# Side-chain swaps in a nanobody against a Corynebacterium DUF448 protein

The starting design was a nanobody modelled against a DUF448 domain-containing protein from Corynebacterium, with its three binding loops (CDR1 to CDR3) gathered around one target helix.

Target sequence: MRTCIATRQVLPEKVLLRCVASHRPDGTVVILPDPRRRSPGRGAWISPTVDAWETAVSRRAFSRALRVPADADPGPVRDYIGHIGRDHPRQAERTEH

Starting nanobody: EVQLVESGGGLVQPGGSLRLSCAASGRTDSTYLMGWFRQAPGKGRELVASIYSFGDITYYPDSVEGRFTISRDNAKRMVYLQMNSLRAEDTAVYYCAAKAYGRYRSGYDYWGQGTQVTVSS

A model of the two together, with the target as the first chain:
């Protein structure tokens, strides 16, 4: 059982997505999906929905849970959530609008 | 800045197989997600496979699940799409695309010019 950082619901790990921080060489911090749970270090657990992701971003829940700056980039997590939604609207195609 | 060049398209019979390649150059270490899209005449672009730059994290829509496999060779800066059990409805121009870190937005940032795949009996 883990607490979702966005909803504060306590849920089985199997229905949550683990996320981790990664520090890039240019000094920026990104937040990566860790669906296989193999990445070492501090993790954050989130319900894999766009609503939960948006809530986590708006409340700075990723930065609090992972102990990283508020400007850490959570984009990779959103892309993952969009991909695992079936026939999902989160195809990130800037040229198709 | 990343440049992408697709190759491997062609004409194939239904039930056949084809392997597409995407060569990436430039600042490829600035990207975290590669995808293959296809566009049939008169239709929009459709994502058919994606792969993260790390781990074994891939995605396929139901229309190609079990038939298409995306893979990458980081040392060669290559991304591949193995297409098996091809059908007439797979006929399209196939594009390789990449998404960069620091781009919290929808859409992929870099696109190749495309390679034609035609499945015809």

Numbering runs sequentially along each chain, without an antibody scheme. CDR1 and CDR2 lay against the helix carrying the target's Pro76, Asp79, Tyr80 and His83, while CDR2 and CDR3 also reached neighbouring strands and loops. All structures and binding effects here are model predictions, and experiments might show otherwise. Every swap was made in the nanobody, on the best design so far.

## 1. Tyr101 to Gln and Gly107 to Val

In CDR3, Tyr101 rested on the target's strand residues Arg24 and Val30, while Gly107 had no lasting contact. Relative to the start, the variant was predicted to bind far worse and was dropped. No reliable pose emerged, so either the lost ring or a branched residue crowding the loop could have been responsible.

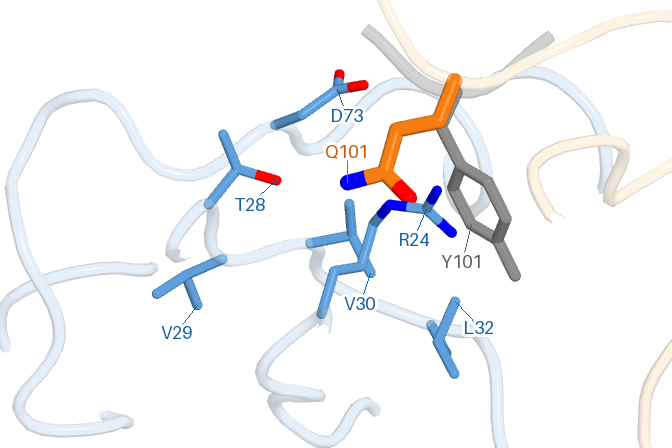
Tyr101 to Gln, overlaid on the earlier pose near target Arg24 and Val30, with the old side chain gray, the new one orange and target residues blue. Each close-up shows one of several predicted models, with close polar atoms joined by dashes; some don't hold up in repeat predictions, and the text doesn't count them.

## 2. Ile57 to Val and Tyr59 to Asp

In CDR2, Ile57 touched the target's Pro35 and Tyr80, and Tyr59 lay against its His83. The predicted interface was less stable after these swaps, and the start was retained. The variant could not be placed with confidence, though both swaps removed nonpolar surface that may have covered the helix.

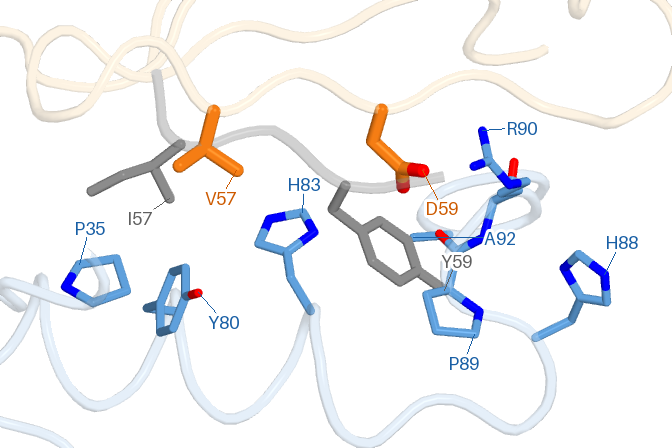
Ile57 to Val and Tyr59 to Asp, near target Pro35, Tyr80 and His83.

## 3. Tyr52 to Phe and Ile57 to Pro

Tyr52 of CDR2 touched the target's Pro33 and Tyr80 and hydrogen-bonded to the backbone of Pro76 and Tyr80, while Ile57 met Pro35 and Tyr80. The variant was predicted to bind about as well as the start and was not kept. In a shifted pose, Phe52 lay along target Asp79, Tyr80 and His83, and the nanobody's Phe54 and Tyr101 reached Pro76. However, Pro57 touched only Tyr80, and nanobody Leu33 left His83, so gains and losses may have cancelled.

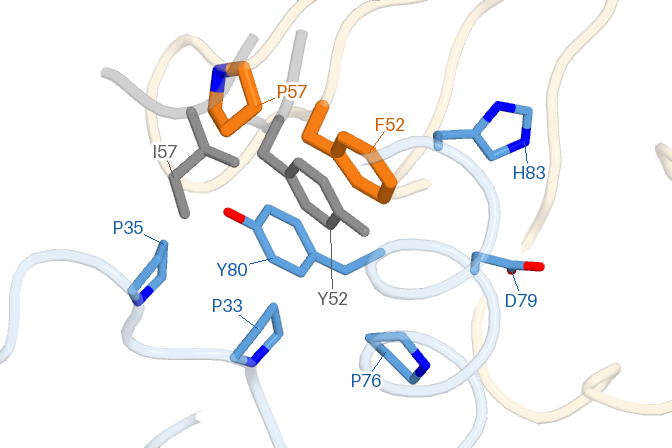
Tyr52 to Phe and Ile57 to Pro, beside target Pro35, Asp79, Tyr80 and His83.

## 4. Tyr59 to His and Asp109 to Arg

Tyr59 leaned on the target's His83, whereas Asp109 made no persistent contact. The starting design was expected to remain the better binder, and it stayed. Without a dependable pose, the smaller, more polar ring could not be separated from the charge reversal in CDR3 as the cause.

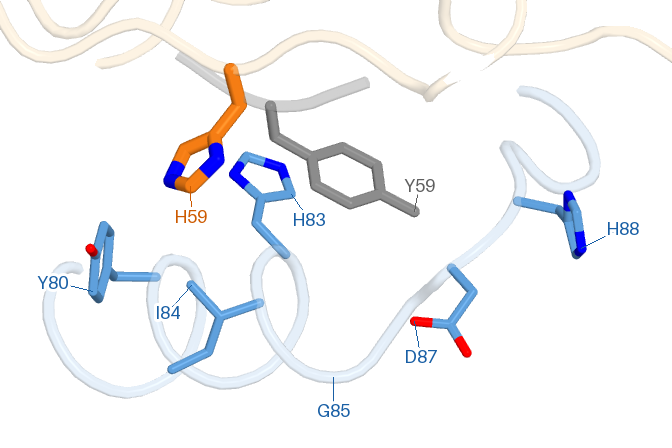
Tyr59 to His, near target Tyr80, His83 and Ile84.

## 5. Tyr52 to Phe

This swap alone removed the hydroxyl from Tyr52, the residue that hydrogen-bonded to the target helix's backbone. It yielded a nanobody predicted to grip more firmly, which became the best design so far. Phe52 again settled on Asp79, Tyr80 and His83, and the nanobody's Phe54 and Tyr101 gained target Pro76, although its Tyr104 left Trp53. Shedding the hydroxyl plausibly let the ring seat better along the helix. Pro57 had apparently offset this benefit in design 3.

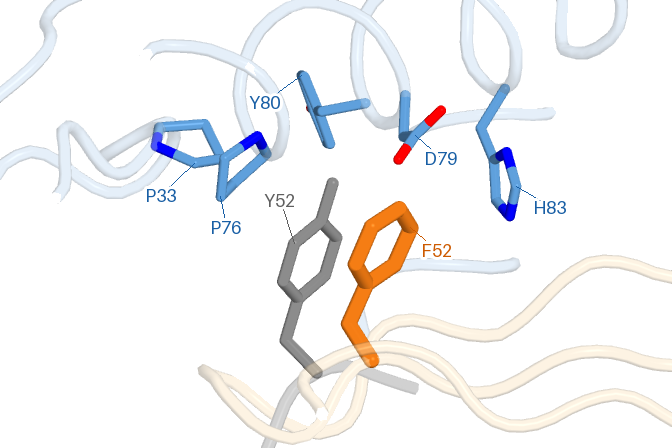
Tyr52 to Phe, among target Pro76, Asp79, Tyr80 and His83.

## 6. Gly107 to Arg

Gly107 sat in CDR3 without a regular partner on the target. Compared with design 5, the arginine variant was predicted to bind better, and it was carried forward. Arg107 found no regular partner either, but the pose moved: nanobody Tyr104 gave up target Pro74, met Trp53 and Arg78, and hydrogen-bonded to Asp79. The benefit therefore seemed indirect, perhaps through a change in loop shape.

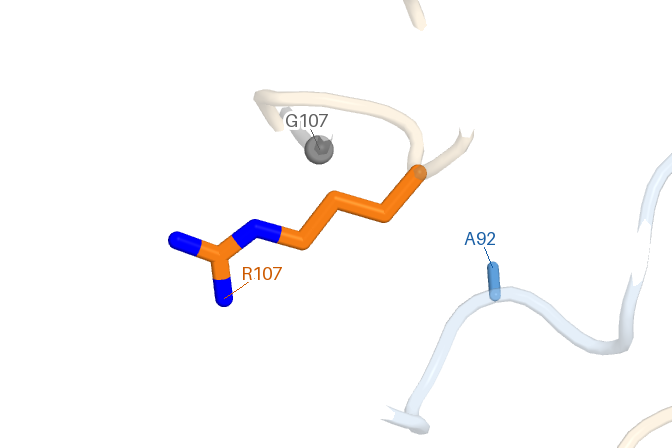
Gly107 to Arg, with target Ala92.

## 7. Ile57 to Leu

By now Ile57 touched only the target's Tyr80. With leucine, the modelled interface was about as stable as before, so isoleucine stayed. Leu57 reached Pro35 as well as Tyr80 in an adjusted pose, suggesting that either hydrophobic shape suited this spot.

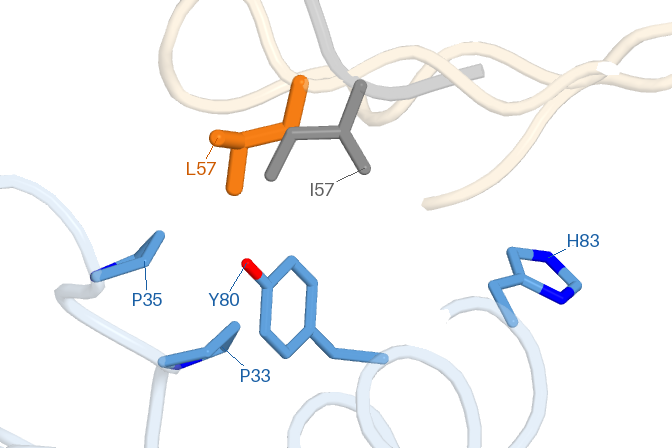
Ile57 to Leu, beside target Pro35 and Tyr80.

## 8. Ser50 to Asn

Ser50 in CDR2 hydrogen-bonded to the target's His83. The Asn50 variant was expected to bind far worse and was discarded. Asparagine only grazed His83, nanobody Leu33 lost that histidine, and Tyr104 lost its hold on target Arg78 and Asp79. The larger amide probably did not fit where the short hydroxyl had, unsettling contacts beyond its own.

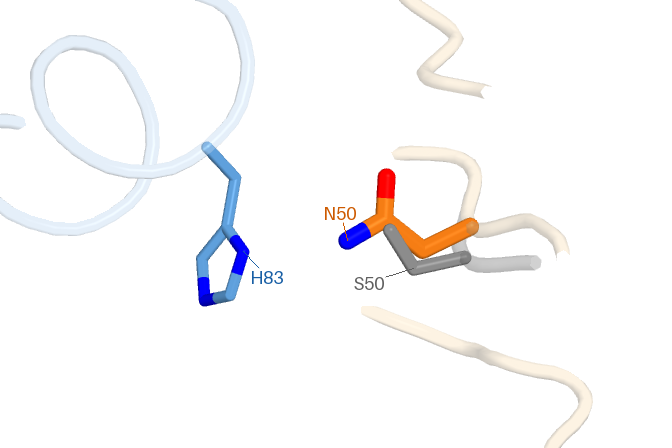
Ser50 to Asn, next to target His83.

## 9. Tyr59 to Phe and Tyr104 to Trp

Tyr59 touched the target's His83, while Tyr104 lay against Trp53, Gly75 and Arg78 and hydrogen-bonded to Asp79. With both swaps, the nanobody was predicted to outperform design 6 and replaced it as the best design so far. After a change in pose, Phe59 spread over Tyr80, His83 and Ile84. Trp104 covered Gly75, Arg78, Asp79 and His97 and still hydrogen-bonded to Asp79, as an indole nitrogen can. Broader packing at either site could explain the gain, since neither swap was tested alone.

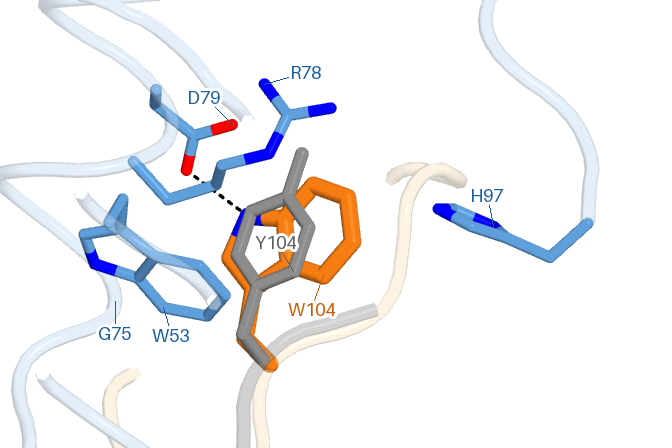
Tyr104 to Trp, among target Trp53, Gly75, Arg78, Asp79 and His97.

## 10. Ser106 to Asp

Ser106 in CDR3 only brushed the target's loop residue Thr95. Aspartate gave a nanobody expected to hold just as firmly, and it was not adopted. The pose moved and Asp106 had no lasting contact, consistent with a peripheral position.

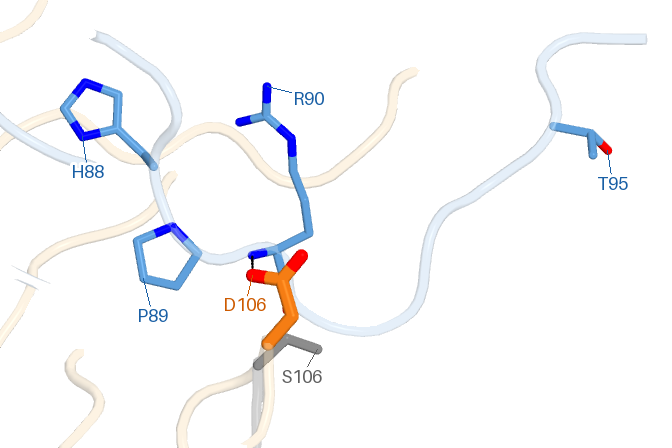
Ser106 to Asp, near target Arg90 and Thr95.

## 11. Gly102 to Lys

Gly102 in CDR3 hydrogen-bonded through its backbone to the target's Asp73. Against the best design so far, the lysine variant was predicted to bind worse and was set aside. The backbone bond survived, but no salt bridge formed, and nanobody Phe52 lost target His83. The loop may have needed glycine's small size or flexibility.

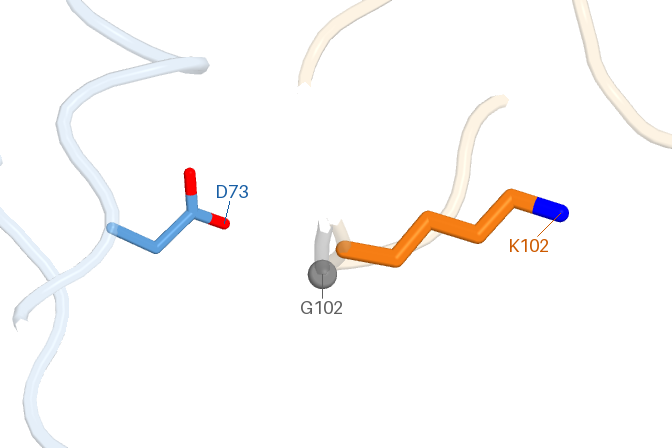
Gly102 to Lys, beside target Asp73.

## 12. Phe59 to Gln

Phe59 covered the target's Tyr80, His83 and Ile84. The computed interface was far less stable with glutamine, so phenylalanine remained. Gln59 hydrogen-bonded to His83 and the Tyr80 backbone, but it no longer reached Ile84, and the altered pose took nanobody Phe52 off His83. Polar bonds, which compete with water, apparently could not replace a ring on this patch.

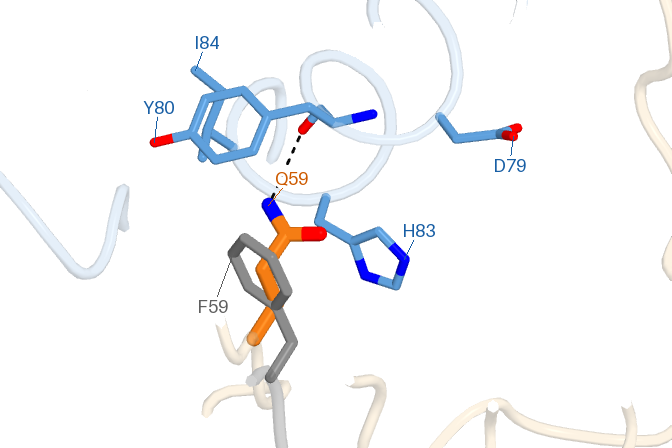
Phe59 to Gln, against target Tyr80, His83 and Ile84.

## 13. Phe54 to Asn

Phe54 in CDR2 spanned the target's strand residues Leu32 and Pro33 and the helix's Pro76. The Asn54 variant was predicted to bind worse and was not kept. It touched only Leu32, probably being too short and polar to cover this hydrophobic surface.

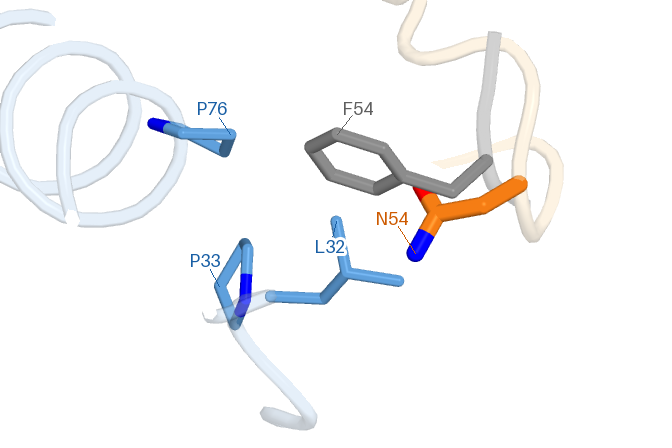
Phe54 to Asn, facing target Leu32, Pro33 and Pro76.

## 14. Phe52 to Arg and Tyr101 to Phe

Phe52 lay along the target's Asp79, Tyr80 and His83, and Tyr101 touched Arg24, Val30 and Pro76. Design 9 was expected to remain by far the better binder, and both swaps were dropped. No trustworthy pose was obtained. Putting a charge in place of a central ring was the more drastic change, but the lost hydroxyl at 101 could not be ruled out.

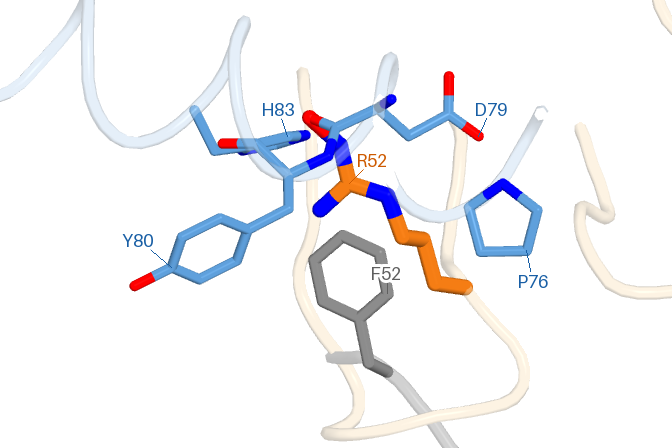
Phe52 to Arg, near target Pro76, Asp79, Tyr80 and His83.

## 15. Ser30 to Asp and Ser106 to Asp

Ser30 in CDR1 skimmed the target's Arg24, as Ser106 did its Thr95. The pair yielded a nanobody predicted to grip about as firmly as design 9, which was retained. In a shifted pose, Asp30 formed a salt bridge with Arg24, while Asp106 again had no partner. Since Asp106 alone had been neutral, the bridge seemed to add little, perhaps because it was exposed to water.

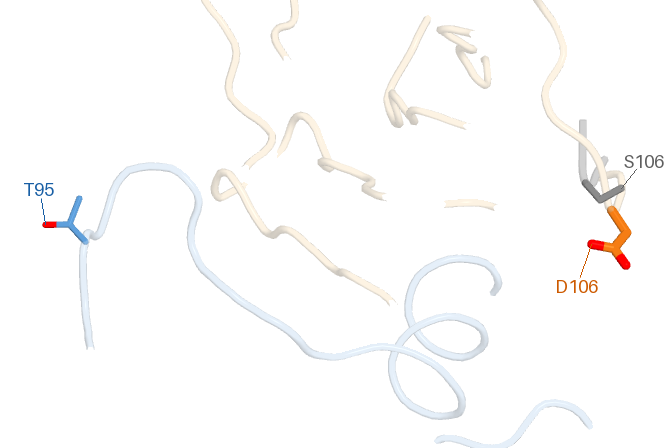
Ser106 to Asp, one of the paired swaps, with target Thr95.

## 16. Lys99 to Arg

Lys99 in CDR3 lay against the target's Asp79 and formed a salt bridge with it. Relative to the best design so far, the arginine variant was predicted to bind far worse, and lysine stayed. Arg99 kept the bridge, but nanobody Trp104 lost its hydrogen bond to Asp79 while gaining contact with target Trp53. The bulkier charged group may have crowded the tryptophan away from their shared partner.

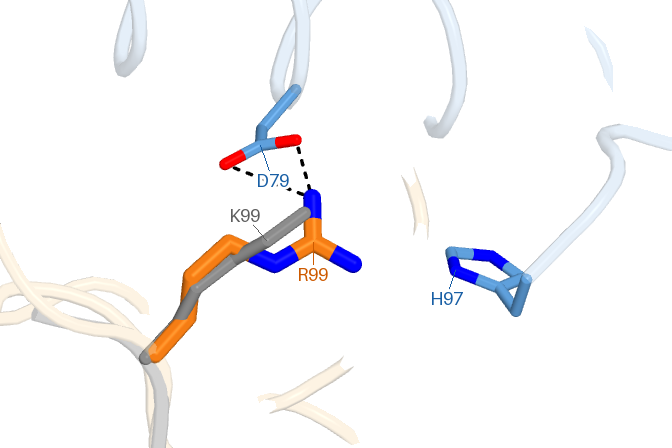
Lys99 to Arg, with target Asp79 and His97.

## 17. Phe54 to Ile

Isoleucine replaced the Phe54 ring that bridged the target's Leu32, Pro33 and Pro76. The predicted interface was less stable, and the swap was rejected. Like asparagine, Ile54 reached only Leu32, suggesting that hydrophobicity was insufficient without the ring's length and flat face.

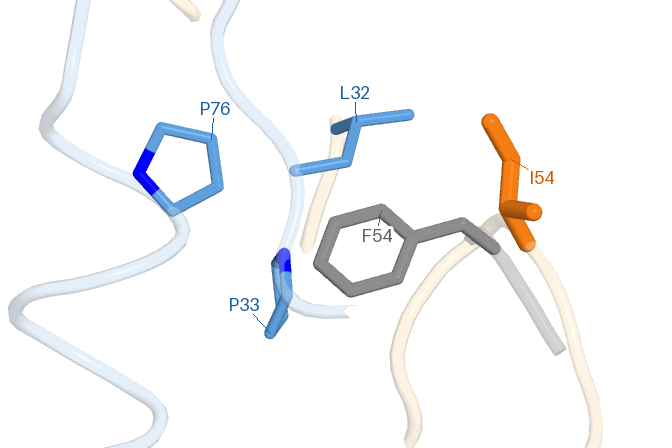
Phe54 to Ile, facing target Leu32, Pro33 and Pro76.

## The final design

Design 9 was the best overall, carrying Tyr52 to Phe, Tyr59 to Phe, Tyr104 to Trp and Gly107 to Arg. It was predicted to bind far better than the start, with a confidently modelled interface.

Final nanobody: EVQLVESGGGLVQPGGSLRLSCAASGRTDSTYLMGWFRQAPGKGRELVASIFSFGDITFYPDSVEGRFTISRDNAKRMVYLQMNSLRAEDTAVYYCAAKAYGRWRSRYDYWGQGTQVTVSS

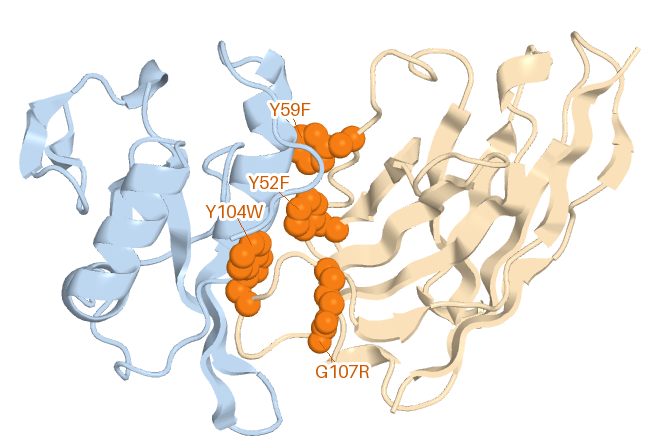
The final complex, with the target pale blue, the nanobody pale orange and side chains differing from the start as orange spheres.

## What the target wants from a binder

The predictions favored aromatic cover along the target helix: nanobody Phe52 over Asp79, Tyr80 and His83, Phe59 extending to Ile84, and Phe54 linking Pro76 to the adjacent strand. Nanobody Tyr101 and Trp104 added rings on the CDR3 side, though neither was tested alone, and position 57 accepted isoleucine or leucine.

The favored polar contacts appeared to need an exact fit. Target His83 was best served by the small Ser50, and Asp79 by Lys99, alongside hydrogen bonds from the nanobody's Tyr32 and Trp104. In CDR3, glycine was preferred to lysine at 102, and arginine to glycine at 107, apparently indirectly.

The predictions argued against enlarging nanobody residues 50, 99 or 102, and against giving up the rings at 54 or 59, even for new hydrogen bonds. Acidic side chains at the peripheral positions 30 and 106 brought no predicted gain.